The target is a putative bacterial transcriptional regulator of the Rrf2 family.

Target sequence: MKISKKTDYALRALCDLAECYGKDPIPLRELAEKRGIPKRFLEHIMLYMKEKKWVASVPGKYGGYVLACPPEEITLGEVVRHFDGILAPIGCVSVTQYQCCAEEKSCKFRPLMADIRDFVAKQMDSTTLRSIIEGAPMLPGPPESYQNERKQRKPSERMGL

Starting minibinder sequence: HFFFFNFLLLSRPQFNFLLEFIMQSMESGGFSEKEKKEFYEFMKQMEKEYDEYQRERAERAAQ

The two are predicted to dock like this:
């Protein structure tokens, strides 16, 4: 499963606008071309972001879009929730999937999946557009052991497999 | 059940922290060895998807 194109494109546009916060508006054409986003699709995305008051349009030949609030006030979590649906990530513990009877077979995983969801949500809700464009650090991750498939045996060795 | 596709948007350090969190939760959660193996495969799939997404994102940024 992958994130929606709307969310991905929205974040790219928001980051570009955040980098220019307090400066001249960026024309829609320029945002779309810079990121390889279909202009018409980006227009639809911008309408949603205007409704949320994340962006504002500036009319005229020198117009375009601006970020409508400080980059510190827009979180990655808000953007994802807005474009991909509800707060409970649609993934493994979505509200709409919550009603399925499959819960009796896999319900012991459900608390773990909810904890994972909440952990991811907390990380994303603490991540602002400002921190993204400045490359602000989160805690350093573990070494490359998770990325190196040739060395992946460590976790299973720790579990006695 | 394992569709936390939003994790693709995390930074590398945040994603690695997520993996550590999953490992710790799995160890403390009273899961059988079979269940732990399923989570290990889930984590491998998460890493694969994350690395693919980040590579694609970097390629688009480089134009």
């Amino acid at each position: 499963m992958k994130i929606s194109k709307k969310t991905d494109y929205a974040l790219r546009a928001l980051c570009d606008l955040a980098e220019c916060y307090g400066k001249d508006p960026i024309p829609l054409r320029e945002l779309a071309e810079k990121r390889g986003i279909p202009k018409r699709f980006l227009e639809h995305i911008m309408l949603y972001m205007k409704e949320k008051k994340w962006v504002a349009s500036v009319p005229g030949k020198y117009g375009g879009y601006v970020l409508a609030c400080p980059p510190e006030e827009i979180t990655l979590g808000e953007v994802v929730r807005h474009f991909d649906g509800i707060l409970a990530p649609i993934g493994c513990v979505s509200v709409t999937q919550y009603q399925c009877c499959a819960e009796e077979k896999s319900c012991k995983f459900r608390p773990l999946m909810a904890d994972i969801r909440d952990f991811v949500a907390k990380q994303m809700d603490s991540t602002t557009l400002r921190s993204i464009i400045e490359g602000a650090p989160m805690l350093p991750g573990p070494p490359e052991s998770y990325q190196n498939e040739r060395k992946q045996r460590k976790p299973s060795e720790r579990m006695g497999l | 059940h394992f569709f936390f596709f939003n994790f693709l948007l995390l930074s590398r350090p945040q994603f690695n922290f997520l993996l550590e969190f999953i490992m710790q939760s799995m160890e403390s959660g009273g899961f059988s060895e079979k269940e732990k193996k399923e989570f290990y495969e889930f984590m491998k799939q998460m890493e694969k998807e994350y690395d693919e997404y980040q590579r694609e994102r970097a390629e688009r940024a480089a134009q």

All structures and binding effects described here are model predictions, and experiments might show something different.

## Mutant 1: early helix 1

The binder mutations P13→S and F17→M together increase predicted affinity over the starting design. P13 grazes target L139, whereas the serine has no lasting contact. Methionine rests on target F119, as the phenylalanine does. The pose shifts, but these contacts do not explain the gain. This mutant becomes the reference, the design on which further mutations are made and judged.

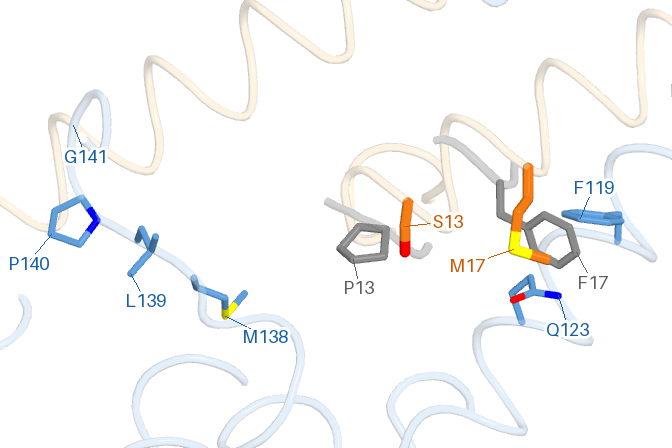
F17→M and P13→S near target F119, Q123 and L139, with old side chains gray, new ones orange and target residues blue. Dashes in these pictures mark polar contacts in a single prediction; the text follows the consensus of the predictions, so the two can differ.

## Mutant 2: the helix ends

With G29→Y and R60→A, predicted affinity is higher, and both are kept. Where glycine offers no side chain, Y29 lies against target P111 and D115 and hydrogen-bonds to the latter. A60 removes a positive charge close to target R12. Binder M26 also meets target L112 in the shifted pose. Added contact and reduced repulsion are both plausible causes.

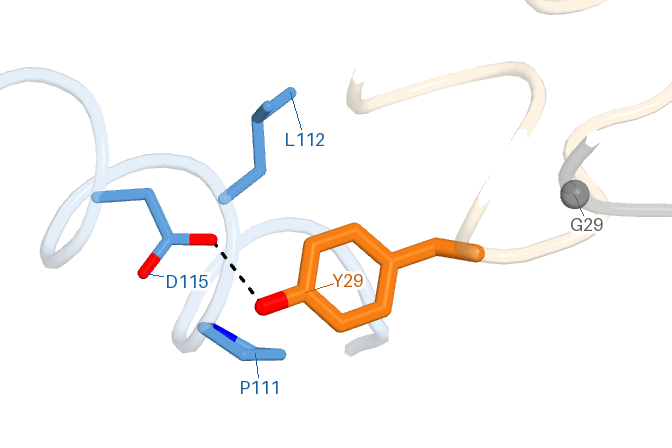
G29→Y beside target P111, L112 and D115.

## Mutant 3: two loop phenylalanines

F2→L and F31→G bring a large predicted loss, leaving the reference unchanged. Position 2 gives up only a faint contact with target I90. F31, between the helices, sits against target K108, F109 and L112, and glycine retains none of this. Losing that aromatic cover is the likelier cause, although the two mutations are not tested separately.

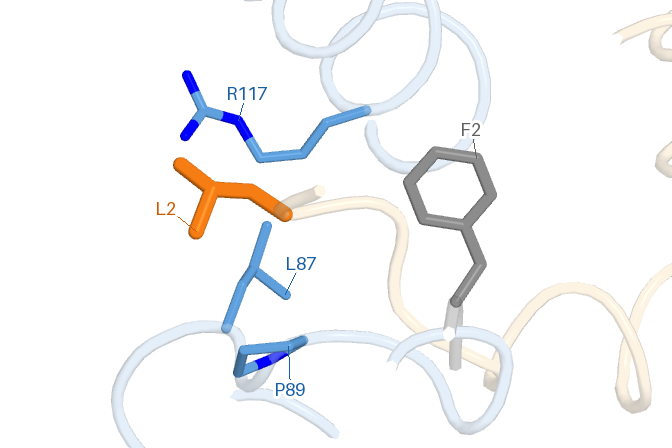
F2→L near target L87, P89 and R117, with the old binder laid onto the new pose.

## Mutant 4: the loop before helix 1

The mutant carrying L8→Y and S11→M is less likely to bind, by the model, and is dropped. Tyrosine loses the leucine's contact with target I3, while M11 only brushes target L76, Q123 and T127, where serine has no partner. The pose moves, and binder Q14 loses its contact with target Q123 and its hydrogen bond to T127, so part of the cost may be indirect.

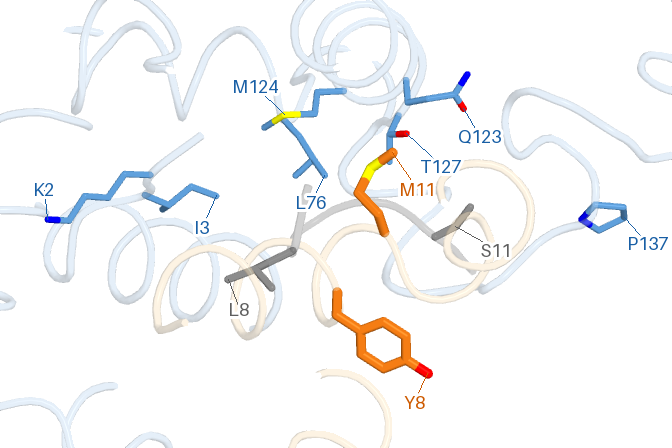
S11→M and L8→Y among target K2, I3, L76, Q123 and T127.

## Mutant 5: two loop leucines

Predicted affinity decreases sharply with L8→A and L10→E, and neither is retained. Alanine does not reach target I3, and glutamate loses the light contacts of L10 with target Q123 and M124. Binder L9 also leaves target I3, and binder N6 loses its hydrogen bond to the backbone of target L87. Removing two nonpolar side chains at once may unseat this loop.

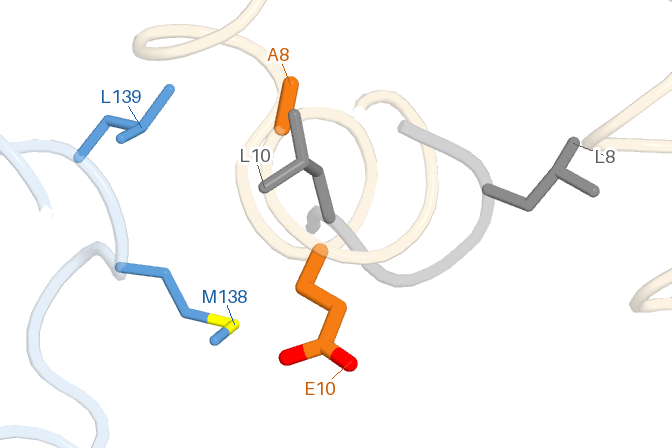
L10→E and L8→A with target M138 and L139, the old binder superimposed on the new pose.

## Mutant 6: positions 3 and 18

Combining F3→K with L18→S gives lower predicted affinity, so the reference stands. L18, in helix 1, contacts target F119 and V120, but the small, polar serine reaches only F119. In the N-terminal loop, F3 skims target P89 and I90, and lysine only P89. Poorer coverage of the hydrophobic pair at position 18 is a reasonable explanation, though the lysine may contribute.

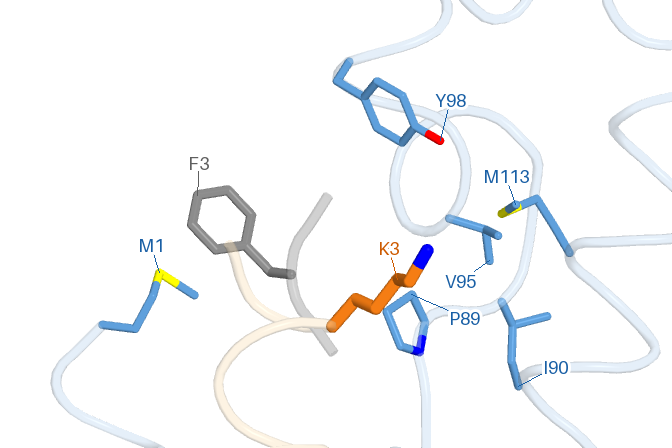
F3→K near target M1, P89, I90 and V95.

## Mutant 7: along helix 2

E41→L and A61→Q leave predicted affinity about the same and are not carried forward. Neither glutamate nor leucine at position 41 holds a contact with the target, and alanine and glutamine at 61 both merely graze target R35. Both sites appear too peripheral for these substitutions to matter.

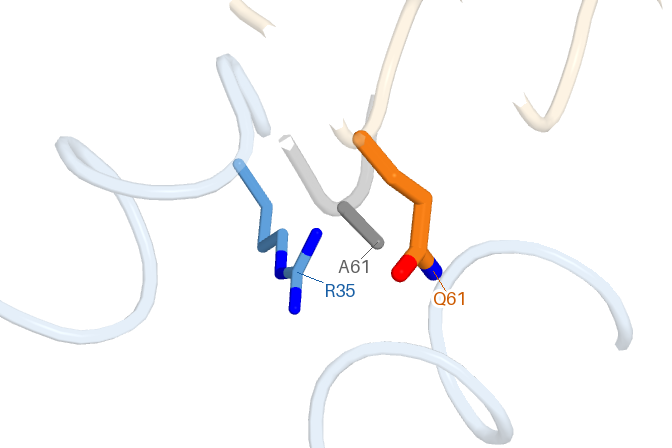
A61→Q beside target R35.

## Mutant 8: one site in each loop

After F5→I and G30→Q, the design is about as likely to bind, by the model, and the reference is retained. F5 lies on target M1 and K2, whereas isoleucine settles against target I3 and I90. Glutamine loses the glycine's marginal contact with target K108, but binder E35 moves against K108 and F109 of the target. The exchanges seem to balance.

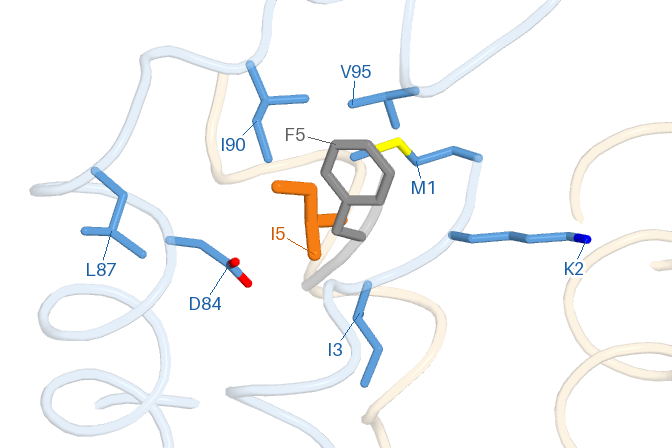
F5→I among target M1, K2, I3 and I90.

## Mutant 9: positions 3 and 9

The pair F3→R and L9→T produces a predicted loss and is discarded. L9 spans target I3 and L76, while the shorter, more polar threonine keeps only I3. Arginine trades faint contacts with target P89 and I90 for a place against L87, whose backbone loses its hydrogen bond from binder N6. Position 9 may need nonpolar bulk to reach target L76, but its effect is not isolated.

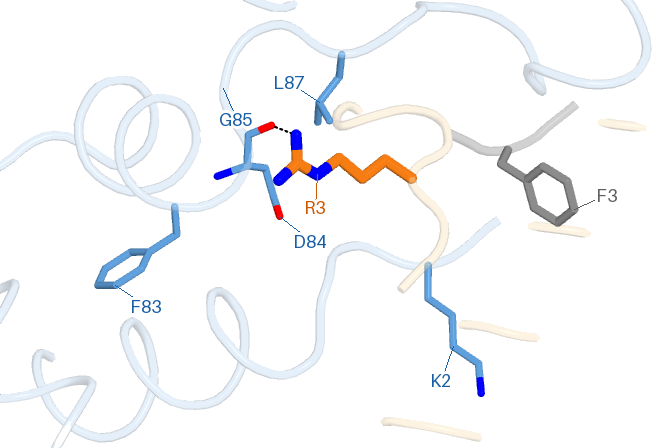
F3→R near target K2, D84 and L87, with the old binder overlaid on the new pose.

## Mutant 10: neighbours in helix 2

E38→I and F39→M make the design more likely to bind, by the model, and both enter the reference. E38 has no stable partner, but isoleucine fits against target V95, T96 and F109, a largely nonpolar patch better suited to hydrocarbon than to a carboxylate. Methionine preserves the contacts of F39 with target F109, L112 and M113. The added packing at 38 is the most evident explanation, although the pose also shifts, bringing binder Y29 onto target L112.

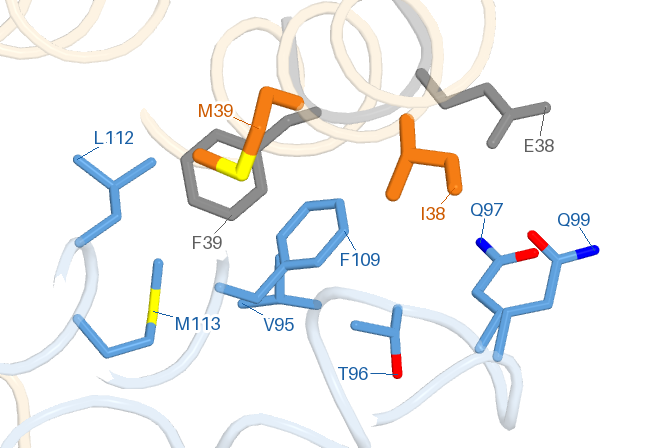
F39→M and E38→I with target V95, T96, F109, L112 and M113.

## Mutant 11: positions 8, 42 and 45

Predicted affinity is essentially unchanged by L8→E, F42→V and Q45→E, and none is adopted. In this reference L8 only brushes target M1 and K2, and glutamate is similarly loose there. Valine loses the contact of F42 with target V95, and position 45 engages the target in neither form. That ring contact seems dispensable, unless another change offsets its loss.

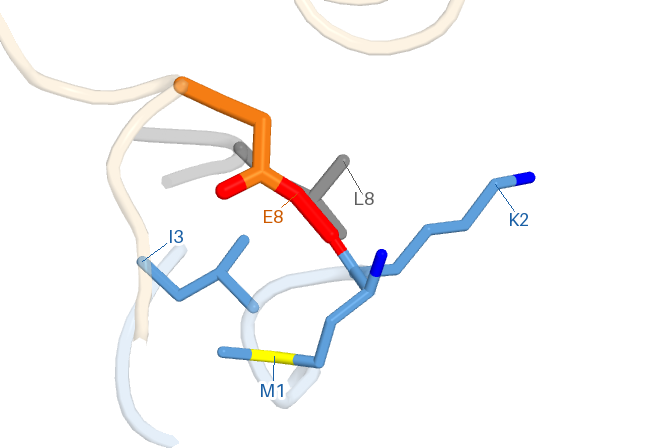
L8→E beside target M1, K2 and I3.

## Mutant 12: adjacent loop residues

F7→H with L8→E yields no clear predicted gain or loss, so the reference remains. Histidine, like phenylalanine, just reaches target V120. E8 now rests on target K2 and hydrogen-bonds to the backbone of I3, while binder F3 and F5 move onto target M113. These extra contacts bring no net benefit, suggesting that the loop has several comparable arrangements.

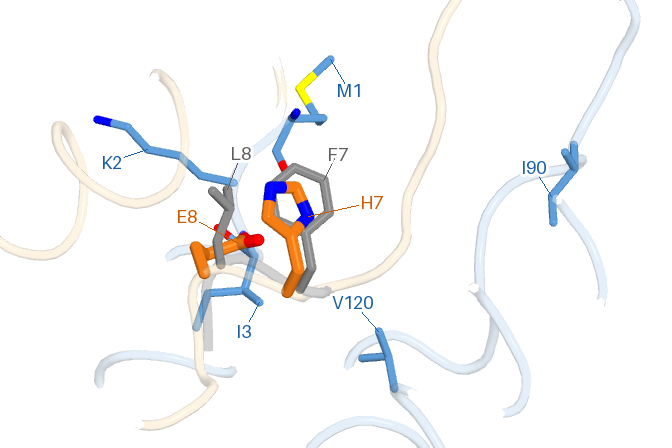
L8→E and F7→H near target K2, I3 and V120.

## Mutant 13: positions 42 and 57

When F42→V is paired with R57→M, predicted affinity stays level, and the mutant is set aside. Valine again fails to reach target V95. R57 forms a salt bridge with target D8 but also lies near the positive target R12, whereas methionine only skims target R12 and P140. Removing an attraction and a repulsion together may leave little net effect.

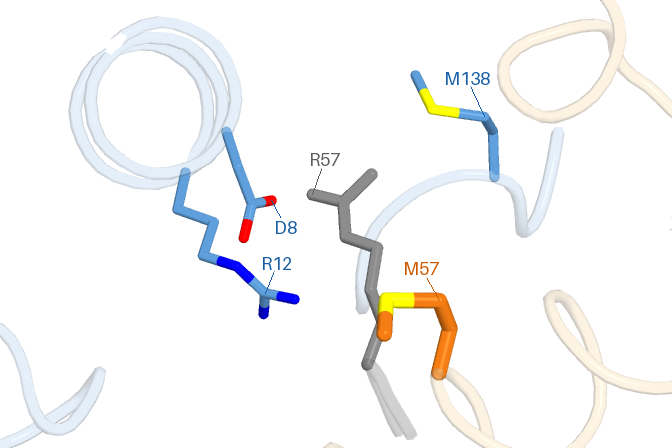
R57→M beside target D8, R12 and M138.

## Mutant 14: positions 9, 16 and 23

With L9→W, N16→Y and M23→F, predicted affinity increases, and all three join the reference. L9 contacts target I3, L11 and L76. Tryptophan keeps the last two, adds target R12 and C15, and hydrogen-bonds to target D8, as its indole NH allows. In helix 1, two previously unengaged positions find partners: Y16 lies on target P142, and F23 on target Y146 and E149. The broader aromatic interface probably outweighs the lost contact between binder M17 and target F119, though no single mutation can be credited.

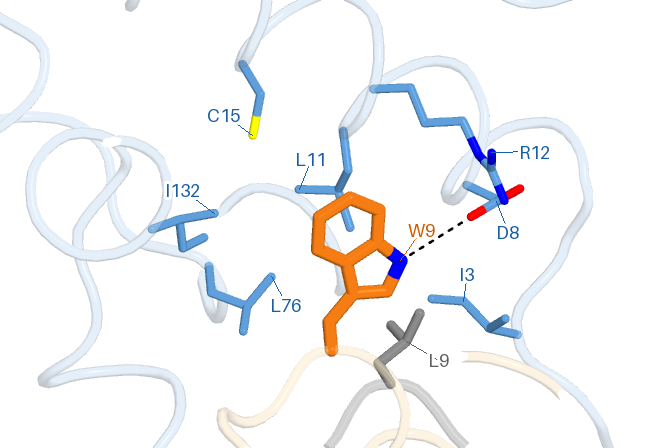
L9→W among target D8, L11, R12, C15 and L76.

## Mutant 15: positions 2, 4 and 37

F2→Y, F4→M and K37→E make little difference to predicted affinity and are not kept. Tyrosine loses faint contacts with target M1 and S94, and methionine exchanges the packing of F4 on target M1 for a light touch on K2. E37 newly approaches target R153, which gains a salt bridge with binder E33. This may compensate for the looser N-terminus.

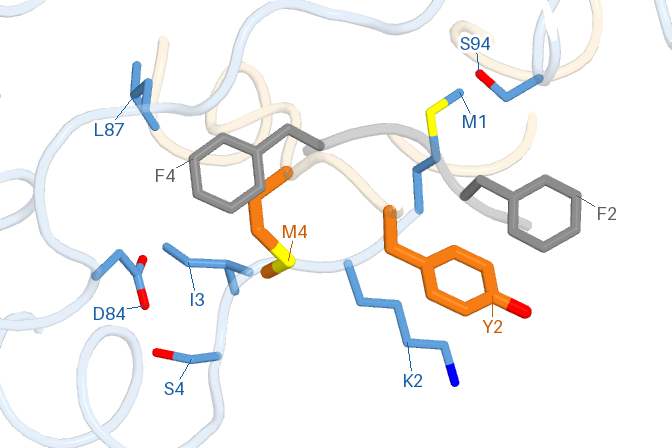
F4→M and F2→Y near target M1, K2 and S94.

## Mutant 16: positions 30 and 38

For G30→Y and I38→L, predicted affinity is lower, and the reference holds. The backbone of G30 hydrogen-bonds to target K108, which tyrosine only grazes. Leucine stays on target F109 but swaps V95 for T96 and Y98. Glycine may permit a turn that favors the hydrogen bond, or the branching of isoleucine may fit its patch better.

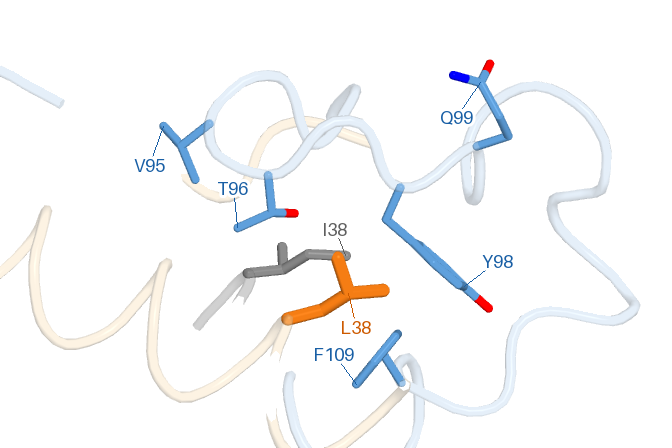
I38→L with target V95, T96, Y98 and F109.

## Mutant 17: one site in each helix

Introducing Q14→M and K44→H decreases predicted affinity, so both are rejected. The amide of Q14 hydrogen-bonds to target Q123 and T127. Methionine is similar in length but lacks that polar group, and sits loosely by target Q123, S126 and T127. H44 adds only a slight contact with target Y146, where lysine has none. The lost hydrogen bonds are the probable cause.

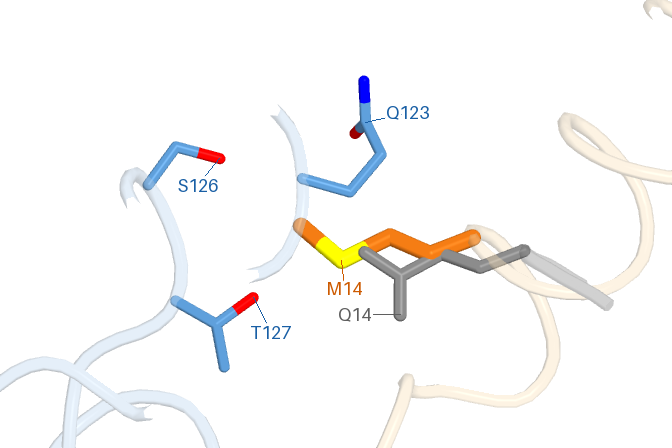
Q14→M beside target Q123, S126 and T127.

## Mutant 18: two glutamates of helix 2

E35→I and E56→D leave the design roughly as likely to bind, by the model, and are not adopted. E35 forms a salt bridge with target K108 and leans on F109, whereas isoleucine meets target Q99 and C100. Aspartate loses a weak contact with target R12. As the pose shifts, binder I38 and M39 shed contacts while binder F5 and F21 gain them, perhaps evening out the result.

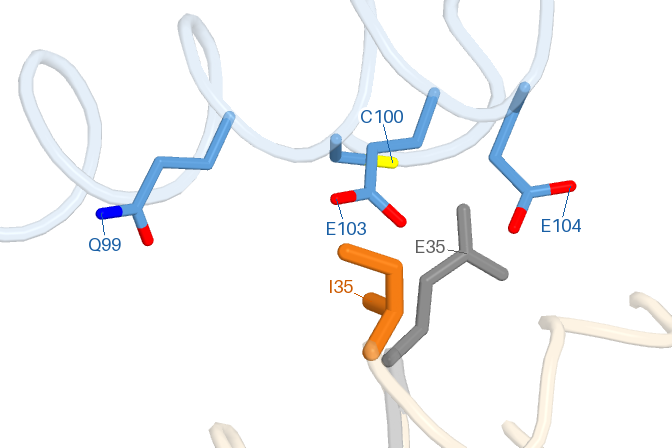
E35→I near target Q99, C100, E103 and E104, with the old binder laid onto the new pose.

## The final design and the target's preferences

The best design overall is mutant 14, whose predicted affinity is far higher than that of the start and whose interface is modelled with confidence. It carries L9→W, P13→S, N16→Y, F17→M, M23→F, G29→Y, E38→I, F39→M and R60→A.

Final sequence: HFFFFNFLWLSRSQFYMLLEFIFQSMESYGFSEKEKKIMYEFMKQMEKEYDEYQRERAEAAAQ

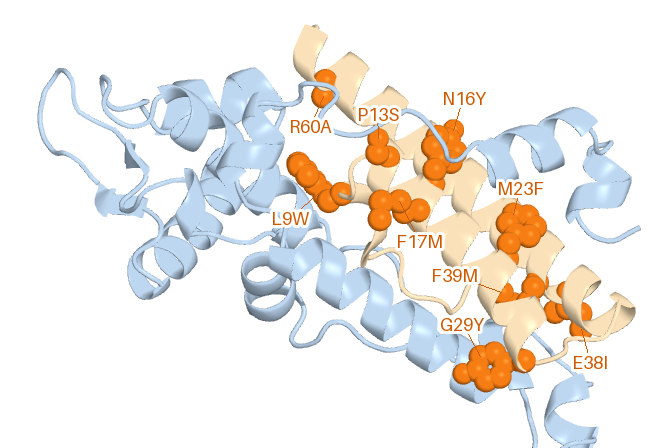
The final complex, with the target pale blue, the binder pale orange and side chains that differ from the start as orange spheres.

The predictions favor a broad hydrophobic interface, though each position's role is inferred from combined mutations. In helix 1, binder L18, F21 and I22 cover target I116, F119 and V120. A ring at binder position 31, isoleucine at 38 and a sizeable nonpolar residue at 39 surround target F109 and extend to V95, L112 and M113. Aromatic residues at binder positions 9, 16, 23 and 29 widen the contact, with W9 and Y29 also hydrogen-bonding to target D8 and D115, respectively.

The predictions also favor keeping binder Q14 for its hydrogen bonds to target Q123 and T127, and G30 for its backbone bond to target K108, with a neutral residue at binder position 60 near target R12. They argue against small or polar replacements at binder positions 9, 18 and 31, and against replacing L8 and L10 together with small or charged residues.